Substitutions in an antibody Fv directed at a periplasmic mercury ion-binding protein

The starting design is an antibody Fv that sits across strands, loops and part of a helix of the periplasmic mercury ion-binding protein from Pseudomonadota. All structures and binding changes described here are computed, not measured.

Target: MRKLLIAALAALPLAALAATPKTVTLEVQNMTCKLCPITVKKSLEKVPGVNAVEVDFDKKTATVTYDPDKAQPEALTEATTNAGYPSAVQK

Starting design: VH: QVQLVQSGAEVKKPGASVKVSCKAFGYTFTGHFIHWVRQAPGQGLEWVGWINPYNGNTRYAQKFQGRVTMTRDTSISTAYMELSRLRSDDTAVYYCARLSVEYGFALDSWGQGTMVTVSS VL: DIQMTQSPSSVSASVGDRVTIACQASQYINNWLNWYQQRPGKAPQLLIYKASTLQSGVPSRFSGSGSGTDFTLTINSLQPEDFATYYCQQGFSTHTTFGGGTKLEIK

In silico complex, binder last:
């Protein structure tokens, strides 16, 4: 909630540095089985800074919400690829 | 520069096996699938299979199941394809190629090819 | 498996001509369709990826279009060095498949 950042002028440290997540969609190869989305999701969740993962089996995509101070898209595509699911950022 | 360098041409008799090597240069070997694709003389490109060099997992075209084995040695950035029980219609140039996720899951770099000739 | 049907199987054309090559997938593959050029005696080289994006160093006379199942490679103002065989390839599945190829012969 971006609203909380405005209210914390005097009392709080700038802990709100993690309050601006980014979202990226990955195109994911090799999602050919019913359990494949689970493995893709788990591989992404292991990346530090990943907040949420939503896998679309029909479109062969994974949508990742992450903290850009802790993760970059290259770490996300590397994680799924190393788990057996080559992926790239959707443009 | 990304480069894949393959072993030299092989001449084999029916029933033998062949092992082709593919050494990778200029990139992180374990970060990209290696595909093997063959081409019989005057023919098109035929997918043989892939290996994930990170963990050694493989997938083979159904036609080659039971006759092909793909392996790798990460310490020397090298992938291998072994084809057994060779027959004359296995005569082809065998290519290794790197999967690139950045380029639409294309095979963006190819080895020079290894001619395998099977004749009695 | 995803079948890739490429047409024509060969074409003969003159320098300066426009040539169009078609590729059709047996199922929806997004725009995950790639084109390769293979000169005689050489390995294939990536020409176009994701249906329409030119690989670095590829002349602008090459263009690609299409999505879903129907794709086209176009060569504008054909040059002598374009004499080669062209292949489409789907990247939708890791069990990748290729079209049968189109041999471009220069008159």
């Amino acid at each position: 909630m971006r609203k909380l950042l405005i209210a914390a002028l005097a009392a709080l440290p700038l802990a709100a540095l993690a309050a601006t997540p980014k979202t990226v969609t990955l195109e994911v190869q090799n999602m050919t089985c019913k359990l494949c989305p689970i493995t893709v999701k788990k591989s992404l969740e292991k990346v530090p800074g990943v907040n949420a993962v939503e896998v679309d089996f029909d479109k062969k995509t994974a949508t990742v919400t992450y903290d850009p101070d802790k993760a970059q898209p290259e770490a996300l595509t590397e994680a799924t690829t190393n788990a057996g699911y080559p992926s790239a950022v959707q443009k | 520069q990304v480069q894949l360098v393959q072993s030299g041409a092989e001449v084999k008799k029916p029933g033998a096996s062949v092992k082709v090597s593919c050494k990778a240069f200029g990139y992180t070997f374990t970060g990209h699938f290696i595909h093997w694709v063959r081409q019989a003389p005057g023919q098109g490109l035929e997918w043989v299979g892939w290996i994930n060099p990170y963990n050694g997992n493989t997938r083979y075209a159904q036609k080659f199941q039971g006759r092909v084995t793909m392996t790798r040695d990460t310490s020397i950035s090298t992938a291998y394809m072994e084809l057994s029980r060779l027959r004359s219609d296995d005569t082809a140039v065998y290519y290794c190629a790197r999967l690139s996720v950045e380029y639409g899951f294309a095979l963006d770099s190819w080895g020079q090819g290894t001619m395998v000739t099977v004749s009695s | 498996d995803i079948q890739m049907t490429q047409s024509p199987s060969s074409v003969s054309a003159s320098v300066g001509d426009r040539v169009t090559i078609a590729c059709q997938a047996s199922q929806y593959i997004n725009n995950w369709l790639n084109w390769y050029q293979q000169r005689p005696g050489k390995a294939p080289q990536l020409l176009i990826y994701k249906a329409s994006t030119l690989q670095s160093g590829v002349p602008s006379r090459f263009s690609g279009s299409g999505s879903g199942t129907d794709f086209t490679l176009t060569i504008n103002s054909l040059q002598p060095e374009d004499f080669a065989t062209y292949y489409c390839q789907q990247g939708f599945s890791t069990h990748t498949t290729f079209g049968g190829g189109t041999k471009l012969e220069i008159k």

Heavy- and light-chain residues carry the prefixes H: and L:, target residues carry none, and numbering is sequential along each chain. H:Phe33, H:Leu99, H:Val101, H:Phe105 and L:Thr94 surround the target's Pro86, while H:Tyr54 rests on Asn82. CDR-L3 runs past Gln29, Asn30 and Lys60, L:Trp32 lies against Glu27, Val28 and Lys60, and L:Lys50 forms a salt bridge with Glu27. Each round is built on and compared with the reference, the best design so far.

Round 1 puts glutamate in place of H:Gly31, which has no steady contact, and threonine in place of H:Phe33, which touches Pro86. These CDR-H1 substitutions leave the predicted hold on the target far looser. No reliable pose emerges. Losing the ring on Pro86 or bringing an acid near Glu78 could each be responsible.

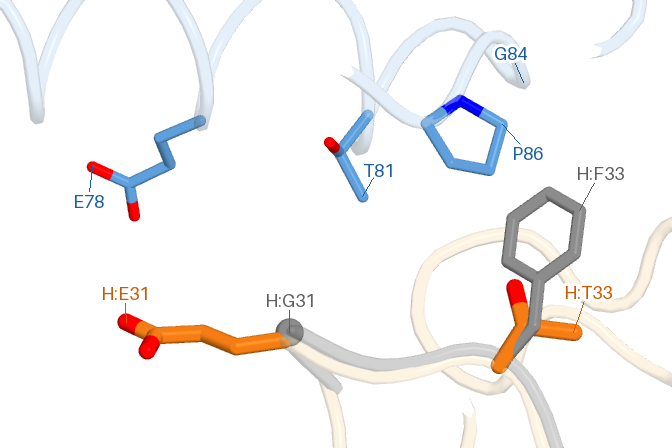
Glutamate at H:31 and threonine at H:33 overlaid on the reference pose, with old side chains gray, new ones orange, and target Glu78, Thr81, Gly84 and Pro86 blue. Throughout, dashed lines are the polar contacts of just the one model drawn; the text follows the consensus of the predictions, so the two can differ.

Round 2 tries asparagine in place of H:Leu99, a CDR-H3 residue lying against Pro86. As a result, predicted affinity decreases sharply. The binder cannot be placed with confidence, but a polar amide is probably a poor partner for the nonpolar proline ring.

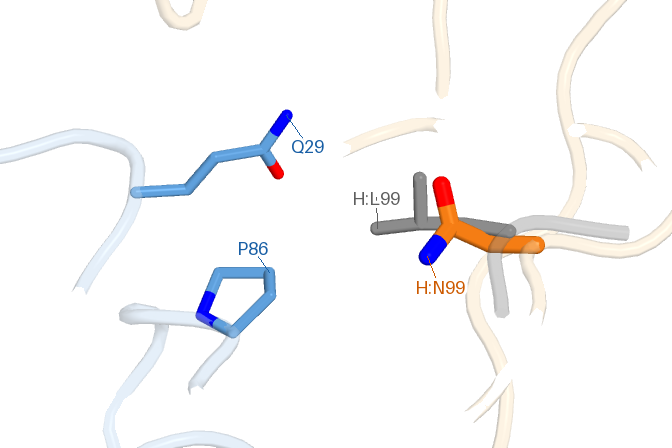
Asparagine at H:99 overlaid on the reference pose, with Gln29 and Pro86.

Round 3 has glutamate in place of L:Gly91, whose backbone hydrogen-bonds to Gln29. Computed affinity after this substitution is greatly reduced. The pose is uncertain, though a long, charged side chain may be hard to accommodate where the backbone approaches the target so closely.

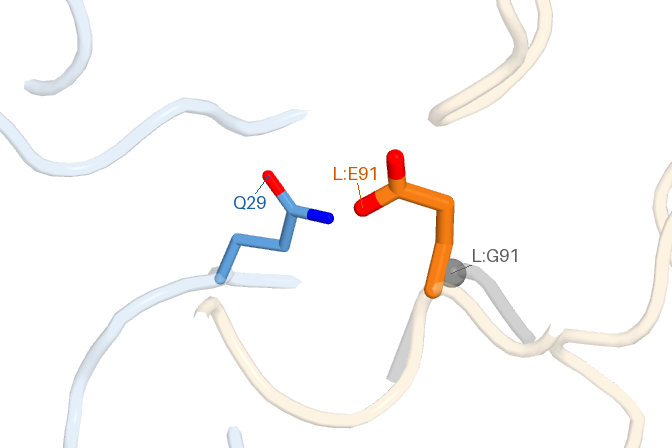
Glutamate at L:91 overlaid on the reference pose, with Gln29.

Round 4 combines arginine in place of H:Tyr54, the CDR-H2 contact with Asn82, and phenylalanine in place of L:Trp32, the CDR-L1 contact with Glu27, Val28 and Lys60. The pair leaves the modelled hold much looser. No dependable pose results. Both substitutions alter broad aromatic surfaces, and their effects cannot be separated.

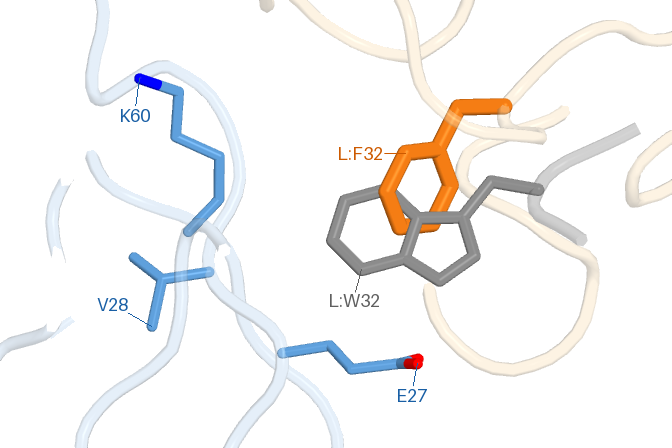
Phenylalanine at L:32, with Glu27, Val28 and Lys60.

Round 5 puts leucine in place of L:Phe92, which leans on Lys60 from CDR-L3. Predicted affinity increases greatly as a result, and this variant becomes the reference. Leucine keeps the Lys60 contact and adds a backbone-to-backbone hydrogen bond with Asn30, while the backbone of L:Ser93 gains a bond to Gln29. The smaller nonpolar side chain may let the loop settle more favorably against the target.

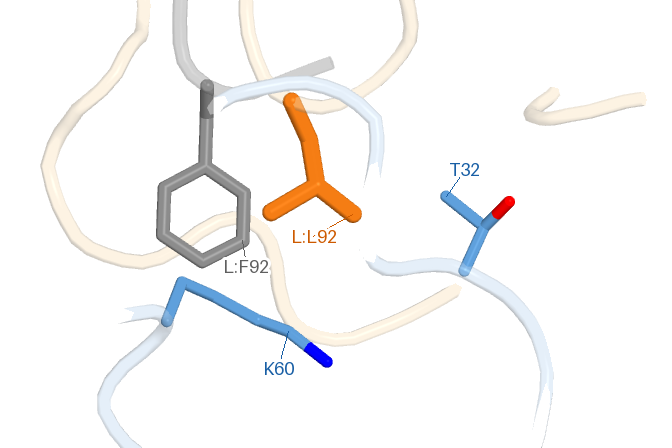
Leucine at L:92, with Thr32 and Lys60.

Round 6 tries aspartate in place of L:Thr94, which touches Gln29, Asn30 and Pro86 and hydrogen-bonds to Asn30 through both backbone and side chain. Expected affinity afterwards is much reduced. Aspartate retains the Asn30 interactions but loses Gln29 and Pro86, and L:Ser93 loses a hydrogen bond to Asn30. Threonine's methyl-bearing branch probably supplies packing that a carboxylate cannot.

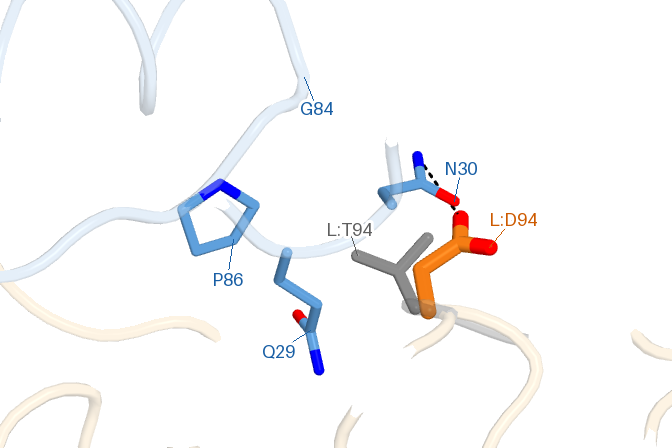
Aspartate at L:94, with Gln29, Asn30, Gly84 and Pro86.

Round 7 has tryptophan in place of H:Phe33, which in the current reference touches Thr81 and Pro86. The substitution leaves the predicted hold tighter and is carried forward. Tryptophan keeps both contacts and also reaches Gly84, although L:Ser93 gives up its bond to Asn30. The larger ring likely covers more of this surface, where glycine's lack of a side chain leaves room.

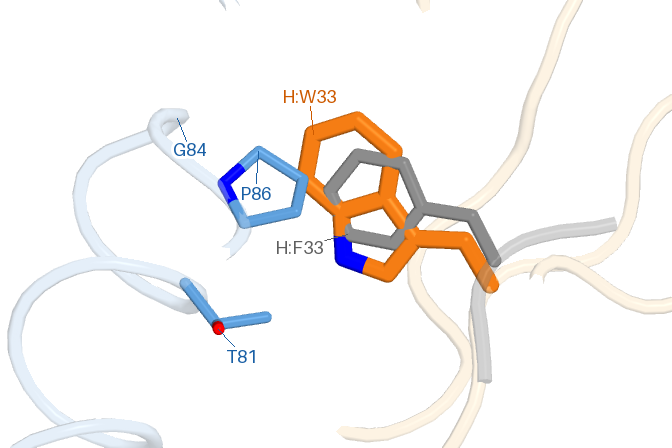
Tryptophan at H:33, with Thr81, Gly84 and Pro86.

Round 8 puts asparagine in place of H:Phe105, which spans Gln29, Pro86 and Ser87 from CDR-H3. Computed affinity falls steeply as a result. There is no trustworthy pose to inspect, but a short polar side chain presumably cannot fill the space that the ring occupies.

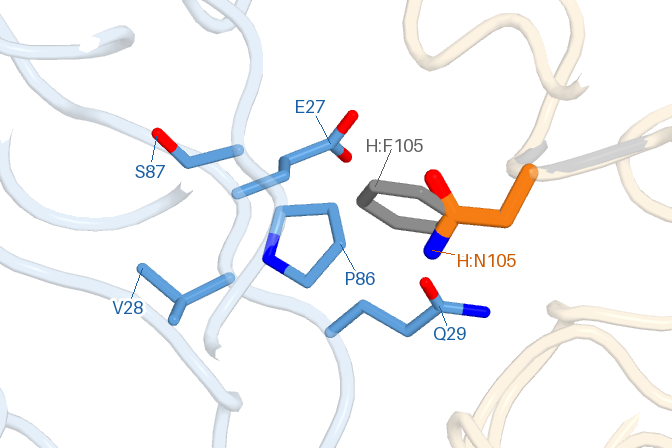
Asparagine at H:105 overlaid on the reference pose, with Glu27, Val28, Gln29, Pro86 and Ser87.

Round 9 pairs phenylalanine in place of H:Trp33, which covers Thr81, Gly84 and Pro86, with tyrosine in place of L:Leu92, which touches Lys60 and bonds to the Asn30 backbone. Predicted affinity after the two substitutions is greatly reduced. The pose is unresolved. One change undoes round 7 and the other returns an aromatic ring to L:92, so both may contribute.

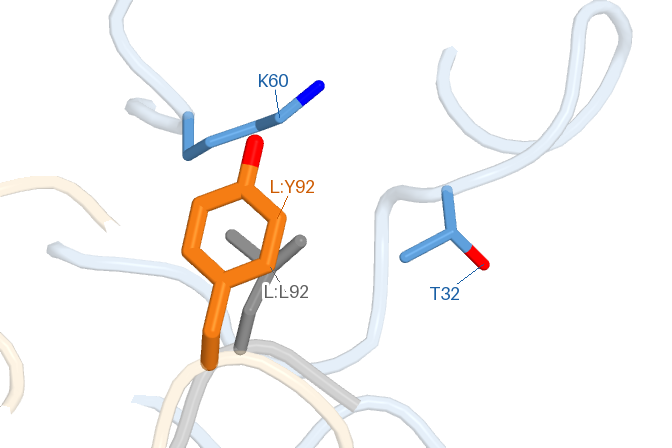
Tyrosine at L:92, with Thr32 and Lys60.

Round 10 brings lysine in place of H:Gly31, still without a steady contact, and serine in place of L:Gly91, whose backbone bonds to Gln29. Together they leave the modelled hold tighter, and both enter the reference. Lysine forms a salt bridge with Glu78 on the helix, and serine preserves the backbone bond. L:Trp32 gains contact with Gln29, while L:Ser93 loses its backbone bond to that residue. The new charge pair is a plausible cause, though this round alone cannot assign credit.

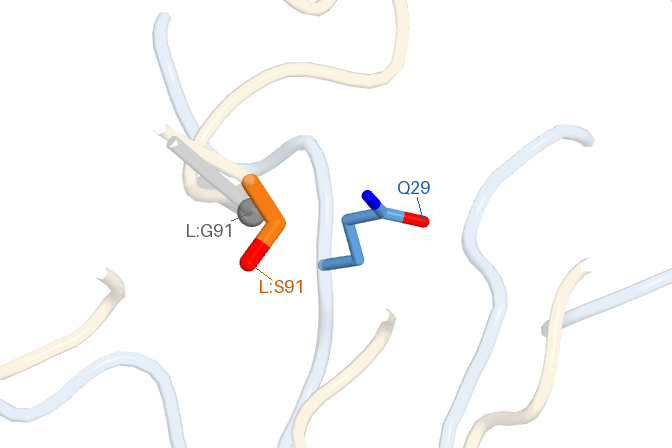
Serine at L:91, with Gln29.

Round 11 tries tryptophan in place of H:Phe105, now touching Glu27, Gln29, Pro86 and Ser87, and glutamine in place of L:Leu92, now against Thr32 and Lys60. As a result, expected affinity decreases sharply. Tryptophan trades Glu27 for Ala88, and glutamine keeps only the backbone bond with Asn30. H:Val101 also loses Ser87 and Ala88, and L:Trp32 loses Val28. Crowding by the larger ring, lost nonpolar packing at L:92, or both could explain the drop.

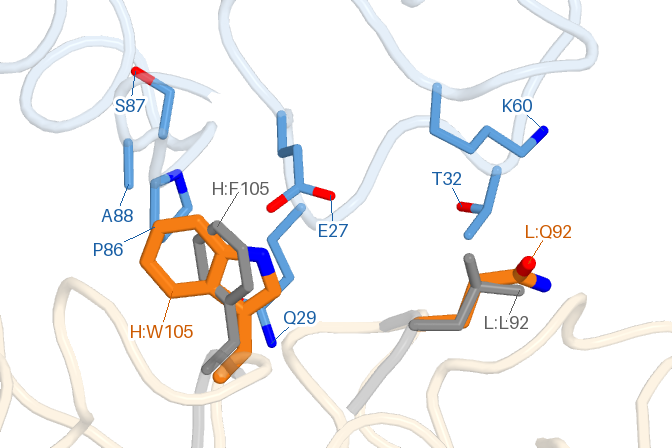
Tryptophan at H:105 and glutamine at L:92, with Glu27, Gln29, Thr32, Lys60, Pro86, Ser87 and Ala88.

Round 12 has leucine in place of H:Val101, which lies along Pro86, Ser87 and Ala88 in CDR-H3. Computed affinity afterwards is essentially unchanged, and the reference keeps valine. Leucine only grazes these residues, which suggests that close packing here contributes little.

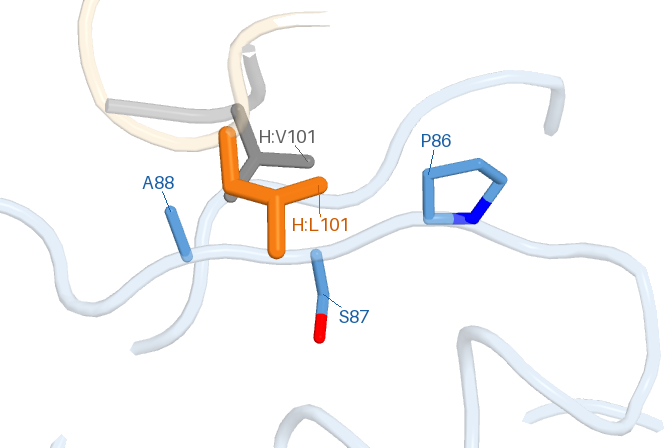
Leucine at H:101, with Pro86, Ser87 and Ala88.

Round 13 puts threonine in place of H:Val101, against the same stretch of target. This leaves the predicted hold about as it was, and valine again stays. Threonine, similar in shape but more polar, retains only the Ser87 contact. The position appears to tolerate modest changes in both size and polarity.

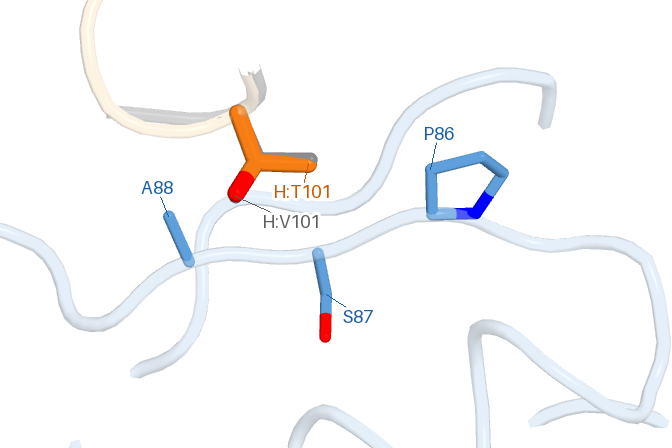
Threonine at H:101, with Pro86, Ser87 and Ala88.

Round 14 tests tyrosine alone in place of L:Leu92, which touches Thr32 and Lys60 and bonds to the Asn30 backbone. Modelled affinity decreases as a result. Tyrosine keeps all these interactions and adds a hydrogen bond to Lys60, so the contacts do not explain the loss. The result does agree with the preference for leucine over an aromatic ring in round 5.

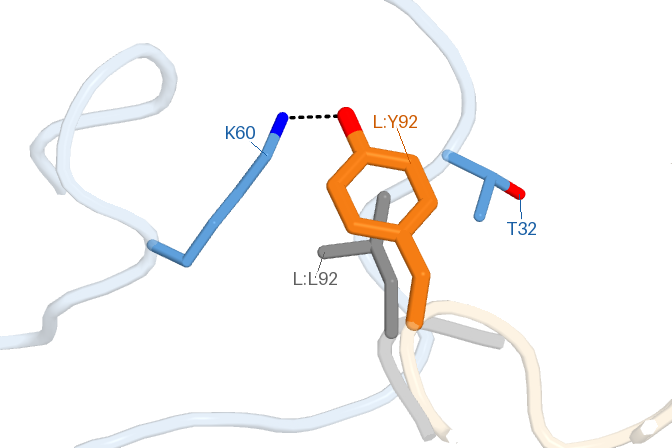
Tyrosine in place of L:Leu92, with Thr32 and Lys60.

Round 15 combines tryptophan in place of L:Ser93, which only brushes Gln29, Asn30 and Thr32, with glutamine in place of L:Thr94, which contacts Gln29, Asn30 and Pro86. Predicted affinity after the pair is much reduced. Tryptophan rests on Thr32, but L:Leu92 loses that contact and L:Trp32 loses Val28. Glutamine gives up Gln29, Pro86 and the side-chain bond to Asn30. The lost packing echoes round 6, though the bulky tryptophan may share the responsibility.

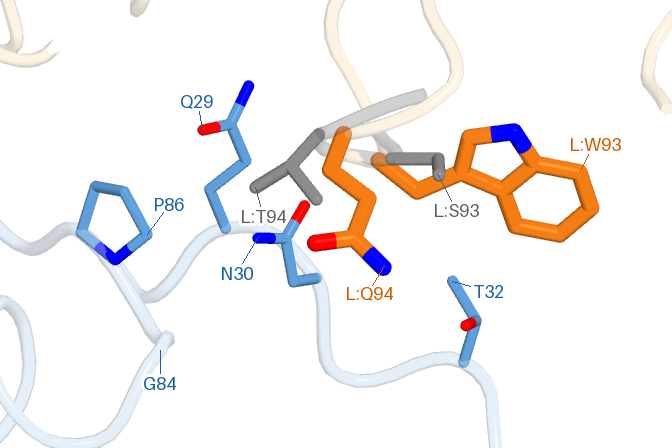
Tryptophan at L:93 and glutamine at L:94, with Gln29, Asn30, Thr32, Gly84 and Pro86.

Round 16 puts glycine in place of L:Ser91, whose backbone bonds to Gln29. The substitution leaves the computed hold roughly as it was, so serine remains. The backbone bond persists and L:Ser93 regains its own bond to Gln29, while L:Trp32 loses Gln29 and L:Leu92 loses Thr32. Since removing serine makes so little difference, the gain in round 10 most likely comes from H:Lys31.

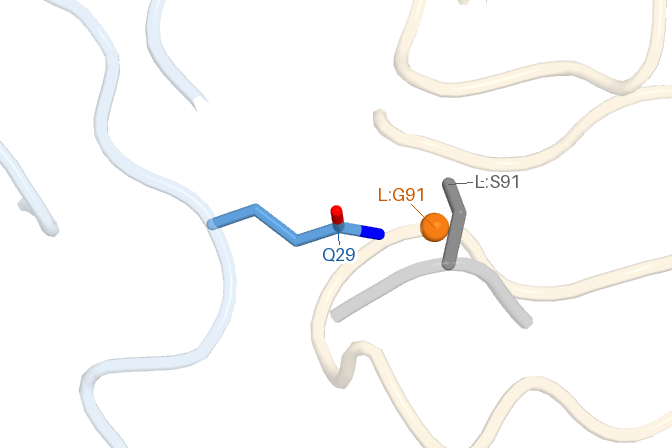
Glycine at L:91, with Gln29.

The best design of the series is the reference from round 10, which differs from the start by H:Lys31, H:Trp33, L:Ser91 and L:Leu92. Its interface is modelled with confidence, and its predicted binding is far stronger than that of the starting design.

Final design: VH: QVQLVQSGAEVKKPGASVKVSCKAFGYTFTKHWIHWVRQAPGQGLEWVGWINPYNGNTRYAQKFQGRVTMTRDTSISTAYMELSRLRSDDTAVYYCARLSVEYGFALDSWGQGTMVTVSS VL: DIQMTQSPSSVSASVGDRVTIACQASQYINNWLNWYQQRPGKAPQLLIYKASTLQSGVPSRFSGSGSGTDFTLTINSLQPEDFATYYCQQSLSTHTTFGGGTKLEIK

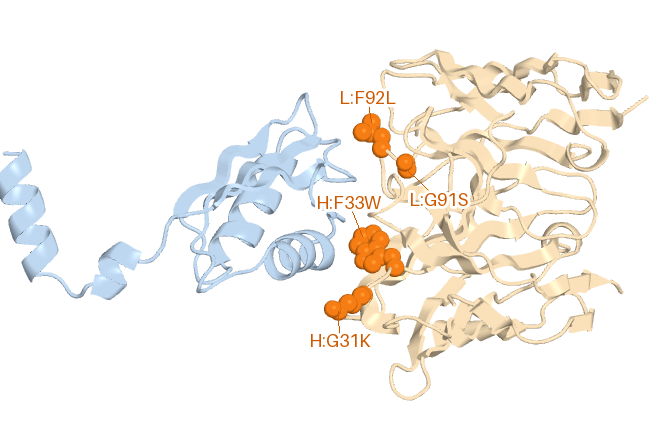
The whole final complex, with the target pale blue, the binder pale orange, and side chains that differ from the start as orange spheres.

Against this target, the predictions favor a largely nonpolar enclosure of Pro86, with tryptophan at H:33, leucine at H:99 and phenylalanine at H:105. Along Gln29 and Asn30 they favor backbone hydrogen bonds from a CDR-L3 with glycine or serine at L:91, leucine at L:92 and threonine at L:94. Lysine at H:31 suits the acidic Glu78, much as L:Lys50, which is never varied, pairs with Glu27. H:Tyr54 and L:Trp32 seem worth keeping, although they are tested only together, while H:101 accepts valine, leucine or threonine. The predictions disfavor asparagine at H:99 or H:105, acidic side chains at L:91 or L:94, and phenylalanine or tyrosine at L:92. On the weaker evidence of paired substitutions, they also argue against extra bulk at H:105, L:93 and L:94.